# Side-chain requirements of a minibinder against a Bacteroidales monooxygenase

The starting design is a helical minibinder of 74 residues that lays its second and third helices against a largely helical surface of an antibiotic biosynthesis monooxygenase from Bacteroidales. All structures and binding effects described here are computed, and none has been measured.

Target sequence: MTKTIVIAKIEIIKGKEAEYLSLVAPLKEMTKTEAGNLTYKLYKEVDNTSEYIAYEEYVNQEAFKQHCSTKLFASFVEQVKPLLAKEMDIQIF

Starting design: MSEEELSEEEFEEYLERRKRAARRAFRYAAERGDDVRAIKAFIRFMLNMDPRVPPGRRERVIEELLEVFRKVVD

Backbone model:
Amino acid sequence: MTKTIVIAKIEIIKGKEAEYLSLVAPLKEMTKTEAGNLTYKLYKEVDNTSEYIAYEEYVNQEAFKQHCSTKLFASFVEQVKPLLAKEMDIQIF
Amino acid sequence: MSEEELSEEEFEEYLERRKRAARRAFRYAAERGDDVRAIKAFIRFMLNMDPRVPPGRRERVIEELLEVFRKVVD
């Protein structure tokens, strides 16, 4: 089986970065208890403090689907919408 | 005007329309074994909740759409 890699590009409305980080923190913490998650790292763009990349690895697509099937994930996505400066770009490999 | 919160009747109609549309999208992907498409559809439905949904009812929309997703992809 091949690992599933997820790259989410996130641009946050200027001034709402702390709110975004507060929303994503519980989600990142949840992945520590998910047997199928291999990594979850959040990166900030060096020259633009409102740009982030979430880099995620899962043992397979089923593991990522299970992550997306959680209440915490669904609530995160709904709550993050008003913080986005533009549509999230989510690539799944 | 058009920015007012949905009435109780309008909300129930919205919720049922949203669930039907989500079910169709999830089933289309699931029938083709395309988990990526199903996940992207689910994310799209969470991102695009009608802003007129009263704050106290947003949790119900999330929970019911999540139930639809789980039933179709499991």
């Amino acid at each position: 089986m091949t690992k599933t890699i997820v790259i989410a590009k996130i641009e946050i409305i200027k001034g709402k970065e702390a709110e975004y980080l507060s929303l994503v923190a519980p989600l990142k913490e949840m992945t520590k208890t998910e047997a199928g998650n291999l990594t979850y790292k959040l990166y900030k763009e060096v020259d633009n403090t409102s740009e982030y990349i979430a880099y995620e690895e899962y043992v397979n697509q089923e593991a990522f689907k299970q992550h997306c099937s959680t209440k915490l994930f669904a609530s995160f996505v709904e709550q993050v919408k008003p913080l986005l400066a533009k549509e999230m770009d989510i690539q799944i490999f | 005007m058009s920015e007012e919160e949905l009435s109780e009747e309008e909300f129930e109609e919205y919720l049922e329309r949203r669930k039907r549309a989500a079910r169709r999208a999830f089933r289309y992907a699931a029938e083709r074994g395309d988990d990526v498409r199903a996940i992207k559809a689910f994310i799209r439905f969470m991102l695009n909740m009608d802003p007129r949904v009263p704050p106290g009812r947003r949790e119900r929309v999330i929970e019911e759409l999540l139930e639809v997703f789980r039933k179709v992809v499991d």

On binder helix 2, Ile39, Phe42, Ile43, Met46 and Leu47 cover a hydrophobic patch that includes target Phe64, Phe73, Ala74, Val77 and Ile90. Helix 3 rests on target Ser69, and salt bridges reach target Lys65, Lys71 and Glu78. Each step makes substitutions in the incumbent, the best binder design so far.

## Helix 3 and its neighbours on helix 2

The first step changes leucine 66 to threonine and phenylalanine 69 to tyrosine. Both original residues touch target Ser69, and the leucine also meets target Lys71. The prediction is a much worse binder, with no reliable placement. Threonine's poor fit to helices or tyrosine's added hydroxyl could be responsible.

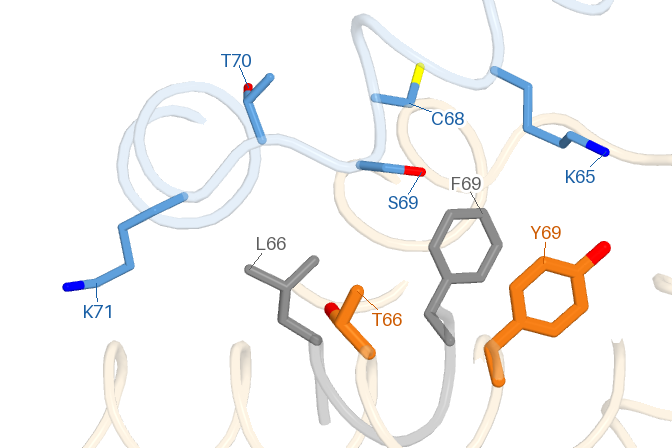
Leucine 66 to threonine and phenylalanine 69 to tyrosine are overlaid on the incumbent's pose, with old side chains gray, new ones orange, and target residues including Ser69 and Lys71 blue. The close-ups each come from a single predicted structure, whose polar contacts are dashed; a bond that most other predictions lack is treated as absent in the text.

Next come methionine 46 to valine, arginine 58 to histidine and leucine 66 to tyrosine. The methionine covers target Ala74 and Val77, while the arginine pairs with target Glu78. It would seem that these substitutions leave predicted affinity far lower. No convincing complex emerges, perhaps partly because histidine, shorter and mostly neutral, cannot sustain the salt bridge.

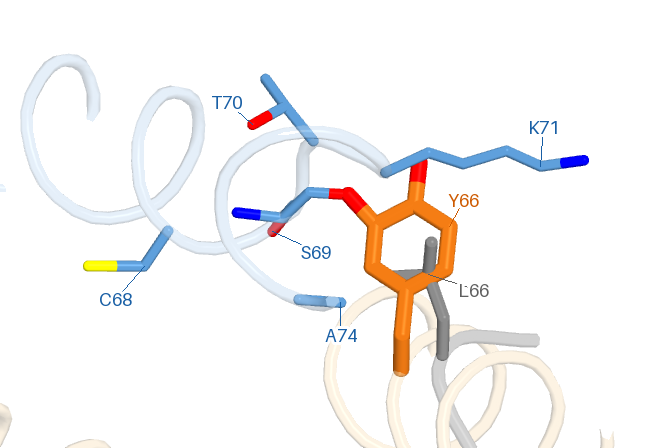
Leucine 66 to tyrosine is shown beside target Ser69, Lys71 and Ala74.

Glutamate 59 to glutamine, isoleucine 62 to asparagine and glutamate 63 to tyrosine replace both acidic partners of target Lys71 and a contact with target Ala74 and Glu78. In summary, a large setback is predicted. The binder's position becomes uncertain, plausibly because charge pairing and nonpolar packing are removed together.

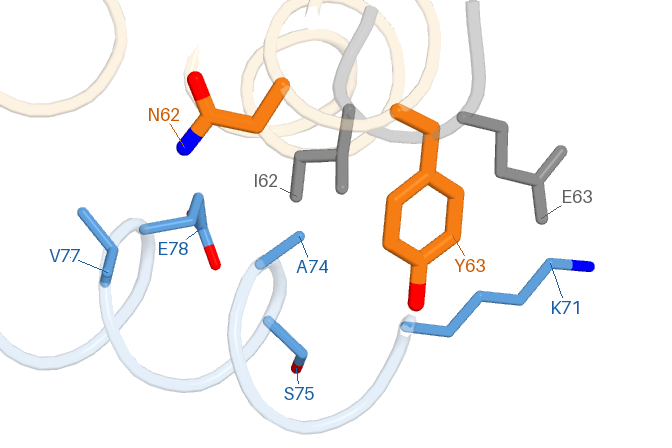
Glutamate 63 to tyrosine and isoleucine 62 to asparagine appear with target Lys71, Ala74 and Glu78.

Leucine 47 to phenylalanine alters a residue lying against target Val77, Lys81 and Met88, and comes with arginine 58 to leucine and leucine 66 to alanine. Under these substitutions, the interface is expected to become much weaker. No dependable pose results. Crowding by the ring, lost charge and lost packing are all possible causes.

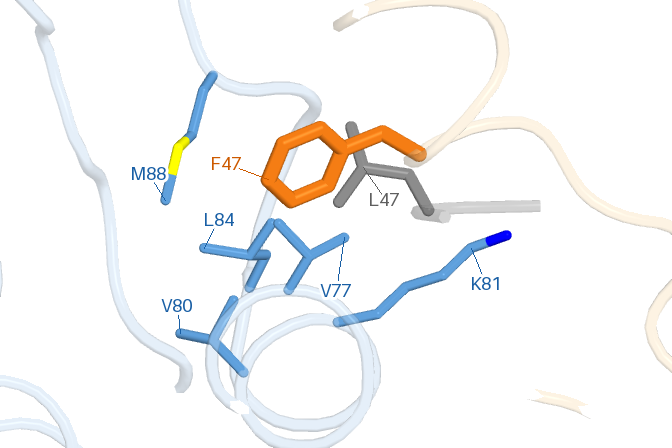
Leucine 47 to phenylalanine is shown among target Val77, Lys81 and Met88.

Methionine 46 to arginine, leucine 47 to phenylalanine and leucine 66 to tyrosine revisit the contacts around target Val77 and Ser69. The modelled variant is a far poorer binder and has no settled position. Placing a charge on the hydrophobic patch may be costly, as may either added ring.

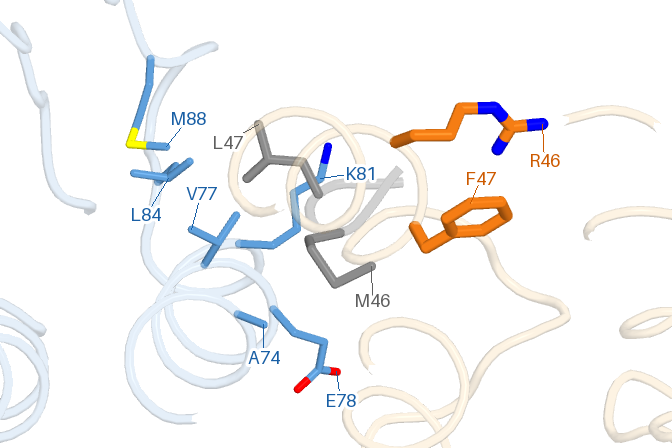
Leucine 47 to phenylalanine and methionine 46 to arginine are overlaid on the incumbent's pose near target Ala74, Val77 and Met88.

## Helix 2 and the rim at target Lys65

Alanine 21 to glutamate, away from the interface, accompanies aspartate 35 to isoleucine and phenylalanine 42 to leucine. The aspartate pairs with target Lys65 despite nearby target Glu62, and the phenylalanine touches target Phe73 and Ala74. Predicted affinity would seem to be lower.

Binder Ile35 packs against target Gln61 and Lys65, while binder Leu42 only grazes target Cys68. Elsewhere, binder Leu66 gains target Ala74 and binder Phe69 gains target Lys65, apparently too little to replace the salt bridge and aromatic packing.

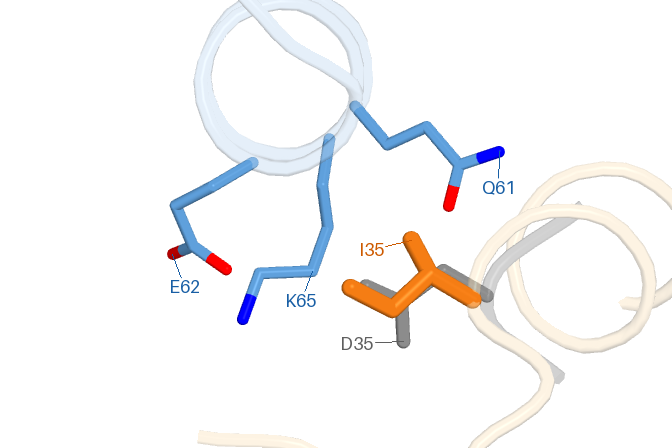
Aspartate 35 to isoleucine appears with target Gln61, Glu62 and Lys65.

Aspartate 35 to serine again replaces the partner of target Lys65, and isoleucine 43 to methionine alters a contact with target Phe73 and Ile90. The computed result amounts to a large setback. The methionine keeps both neighbours, whereas the serine scarcely reaches target Gln61 and Lys65. The missing salt bridge is a likely cause, although methionine's flexibility may contribute.

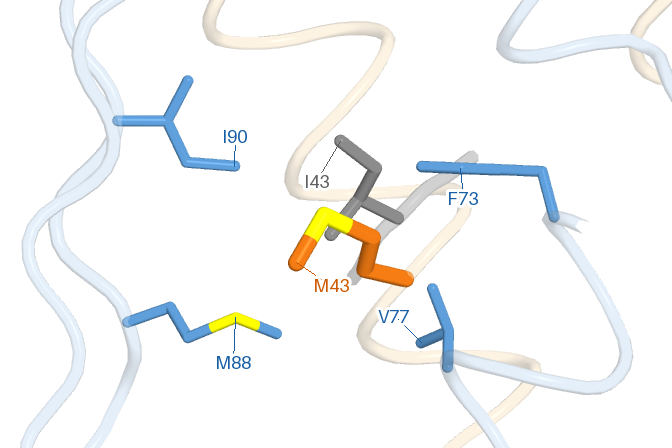
Isoleucine 43 to methionine is shown against target Phe73 and Ile90.

Arginine 18 to threonine, valine 36 to isoleucine and valine 73 to methionine follow. The arginine has no steady target contact, binder Val36 touches target Ile92, and binder Val73 meets target Lys65 through packing and a backbone hydrogen bond. With these changes, the modelled interface becomes far weaker. No trustworthy pose remains, and the contacts do not explain why.

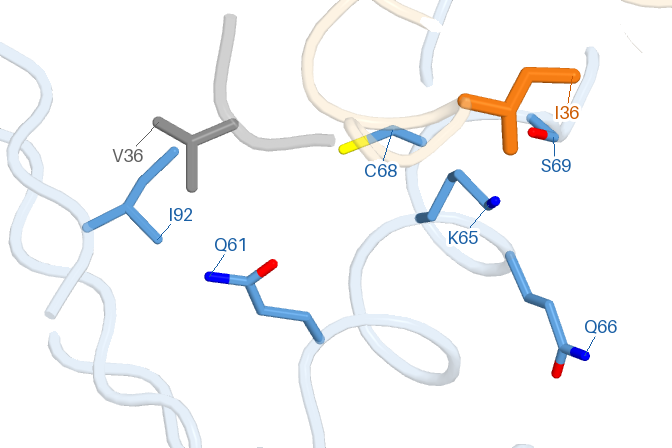
Valine 36 to isoleucine is overlaid on the incumbent's pose, with target Gln61, Lys65 and Ile92 drawn.

## The centre of the interface

Methionine 46 to alanine, isoleucine 62 to asparagine and phenylalanine 69 to leucine alter both sides of the interface, the first two at target Ala74 and the third at target Ser69. A much worse binder is predicted. It cannot be placed reliably, perhaps because all three substitutions remove nonpolar surface.

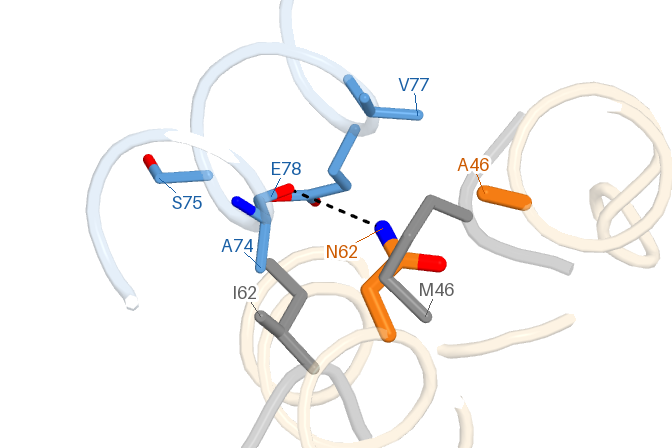
Isoleucine 62 to asparagine and methionine 46 to alanine appear with target Ala74, Val77 and Glu78.

Arginine 58 to proline and phenylalanine 69 to valine replace partners of target Glu78 and Ser69, respectively. The pair appears to leave computed affinity far lower, and the pose is unresolved. Proline removes the charge and may distort helix 3, while valine has much less reach than phenylalanine.

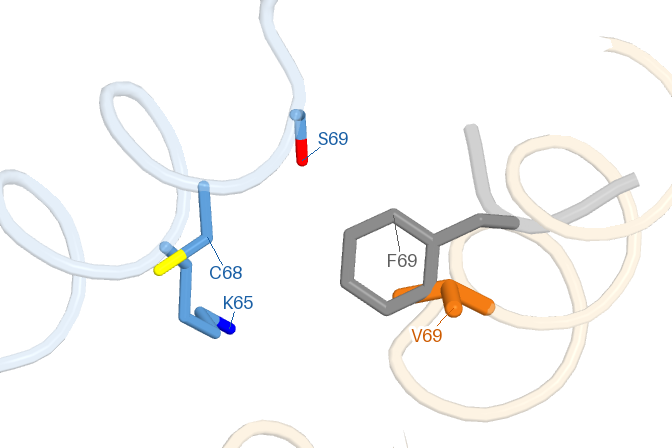
Phenylalanine 69 to valine is shown near target Lys65, Cys68 and Ser69.

Isoleucine 43 to glutamine and glutamate 63 to glutamine act on the packing against target Phe73 and Ile90 and on a salt bridge to target Lys71. Overall, this is a severe predicted setback, without a credible complex. An amide probably suits the hydrophobic patch poorly, though its effect cannot be separated from the lost charge.

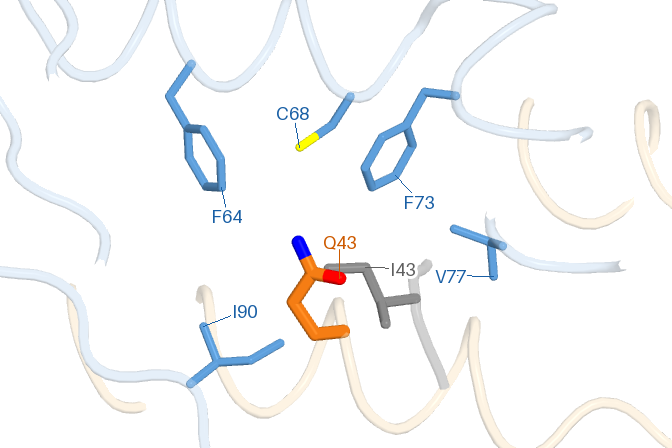
Isoleucine 43 to glutamine appears among target Phe64, Phe73 and Ile90.

## The binder's loops and adjoining helices

Glutamate 16 to arginine changes a helix 1 residue with no steady target contact, and methionine 49 to isoleucine changes a loop residue resting on target Glu78. Under this pair, the interface is predicted to become much stronger, and the variant becomes the incumbent.

Binder Ile49 still touches target Glu78 and binder Arg16 finds no lasting target partner, so contacts do not explain the gain. The branched isoleucine might stiffen the loop, or the arginine might stabilize the acidic first helix.

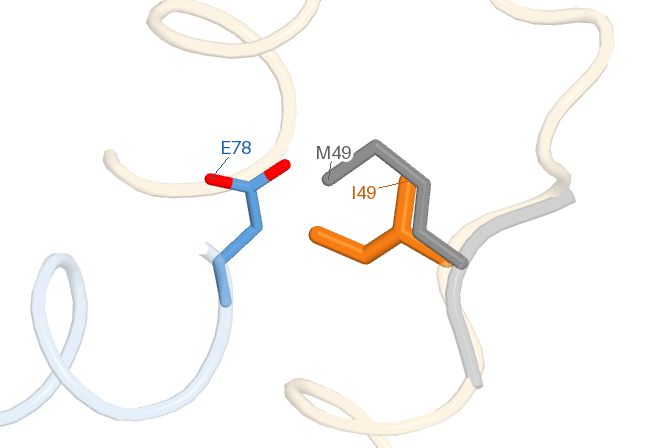
Methionine 49 to isoleucine is shown beside target Glu78.

On this background come aspartate 34 to arginine, glutamate 59 to isoleucine and leucine 66 to threonine. The loop aspartate brushes target Gln61, the glutamate pairs with target Lys71, and the leucine touches target Ser69 and Lys71. The prediction is a far worse binder with no clear placement. Weakened contact around that lysine is a plausible reason.

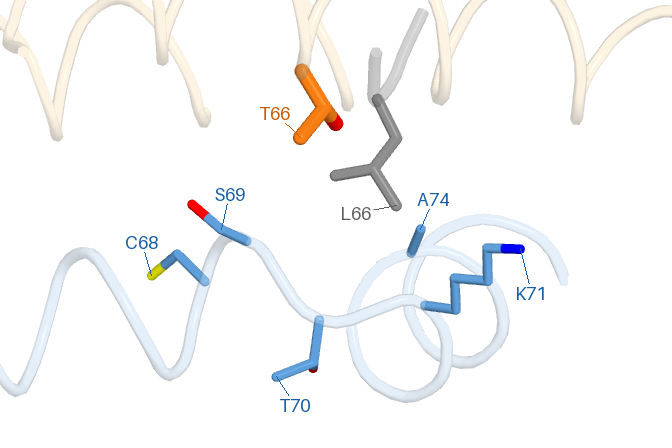
Leucine 66 to threonine appears with target Ser69, Lys71 and Ala74.

Isoleucine 39 to phenylalanine alters a residue seated against target Phe64, Lys65 and Cys68, while methionine 46 to isoleucine alters the cover over target Ala74 and Val77. It would seem that modelled affinity ends up much lower.

The ring exchanges target Cys68 for target Ile92, binder Ile46 adds target Glu78, and binder Asp35 loses its packing and salt bridge with target Lys65. The larger ring may push that charged pair apart.

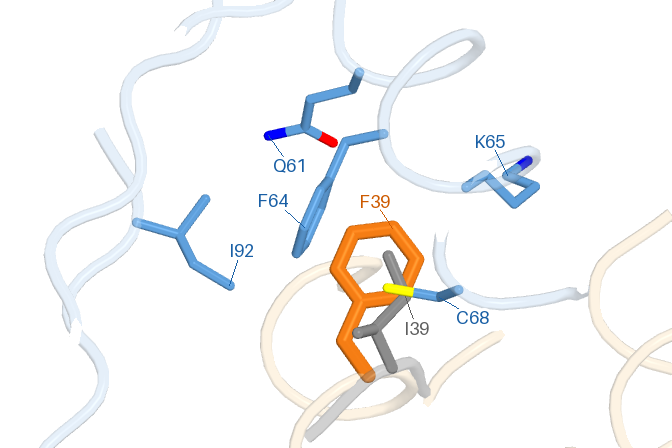
Isoleucine 39 to phenylalanine is shown among target Phe64, Lys65, Cys68 and Ile92.

Methionine 46 to leucine, proline 54 to serine and valine 73 to methionine change, respectively, the contact with target Ala74 and Val77, a loop residue without a steady partner, and a contact with target Lys65. In sum, an improvement is predicted, and all three pass into the incumbent.

The new residues keep their predecessors' contacts. Binder Phe69 gains target Lys65, while binder Phe42 loses target Ala74. Leucine may suit position 46 because it is uncharged, larger than alanine, and more favorable in a helix than valine or isoleucine, but no variant isolates it.

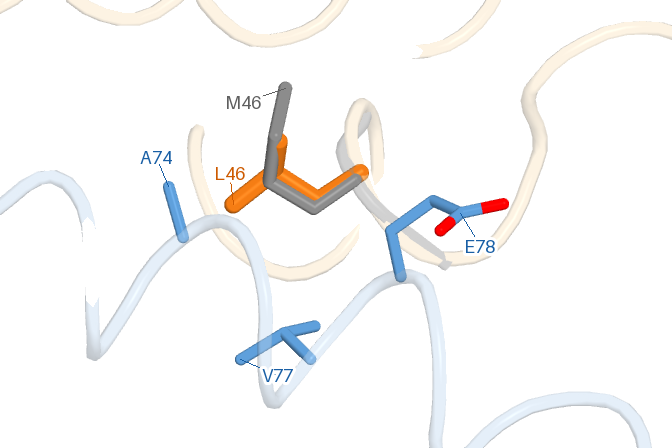
Methionine 46 to leucine appears with target Ala74, Val77 and Glu78.

Aspartate 35 to tyrosine replaces a residue touching target Gln61 and paired with target Lys65, and arginine 70 to serine replaces one hydrogen-bonded to the backbone of target Ser69. Under these substitutions, the interface is expected to weaken.

The tyrosine retains only target Gln61. The serine hardly reaches target Ser69, which also loses contact with binder Phe69. Giving up both polar interactions probably accounts for the decline.

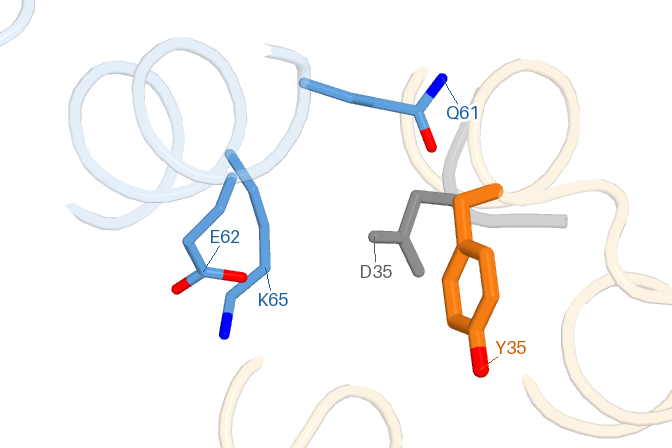
Aspartate 35 to tyrosine is shown near target Gln61, Glu62 and Lys65.

## The interface as a whole

The best design carries glutamate 16 to arginine, methionine 46 to leucine, methionine 49 to isoleucine, proline 54 to serine and valine 73 to methionine. It is predicted to bind far better than the starting design, and its interface is modelled with confidence.

Final design: MSEEELSEEEFEEYLRRRKRAARRAFRYAAERGDDVRAIKAFIRFLLNIDPRVSPGRRERVIEELLEVFRKVMD

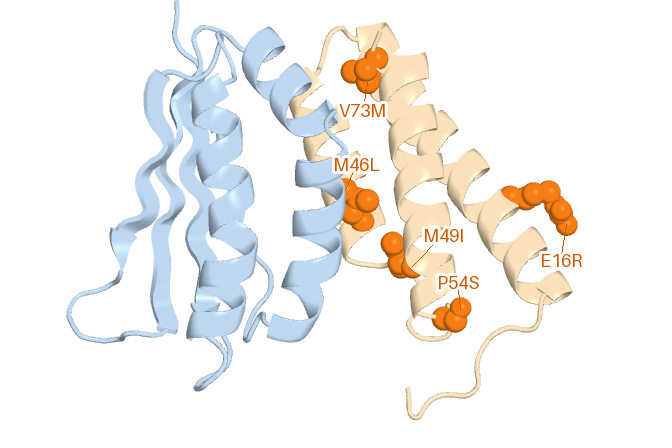
The final complex shows the target in pale blue and the binder in pale orange, with side chains that differ from the start as orange spheres.

The predictions favor aliphatic side chains at binder positions 36, 39, 43, 46, 47 and 62, covering the target surface formed by Phe64, Phe73, Ala74, Val77, Met88, Ile90 and Ile92. They also favor keeping binder Leu66 and Phe69 against target Ser69.

Around this core, the favored design pairs binder Asp35 with target Lys65, binder Glu59 and Glu63 with target Lys71, and binder Arg58 with target Glu78. Binder Lys40 and Arg70 hydrogen-bond to the target backbone at Ile90 and Ser69, respectively.

Because every step combines substitutions, these preferences remain inferences. The predictions argue against removing salt bridges, and against making core residues polar, smaller or newly aromatic. They favor conservative hydrophobic exchanges that preserve the charged rim, here accompanied by changes outside the contact surface.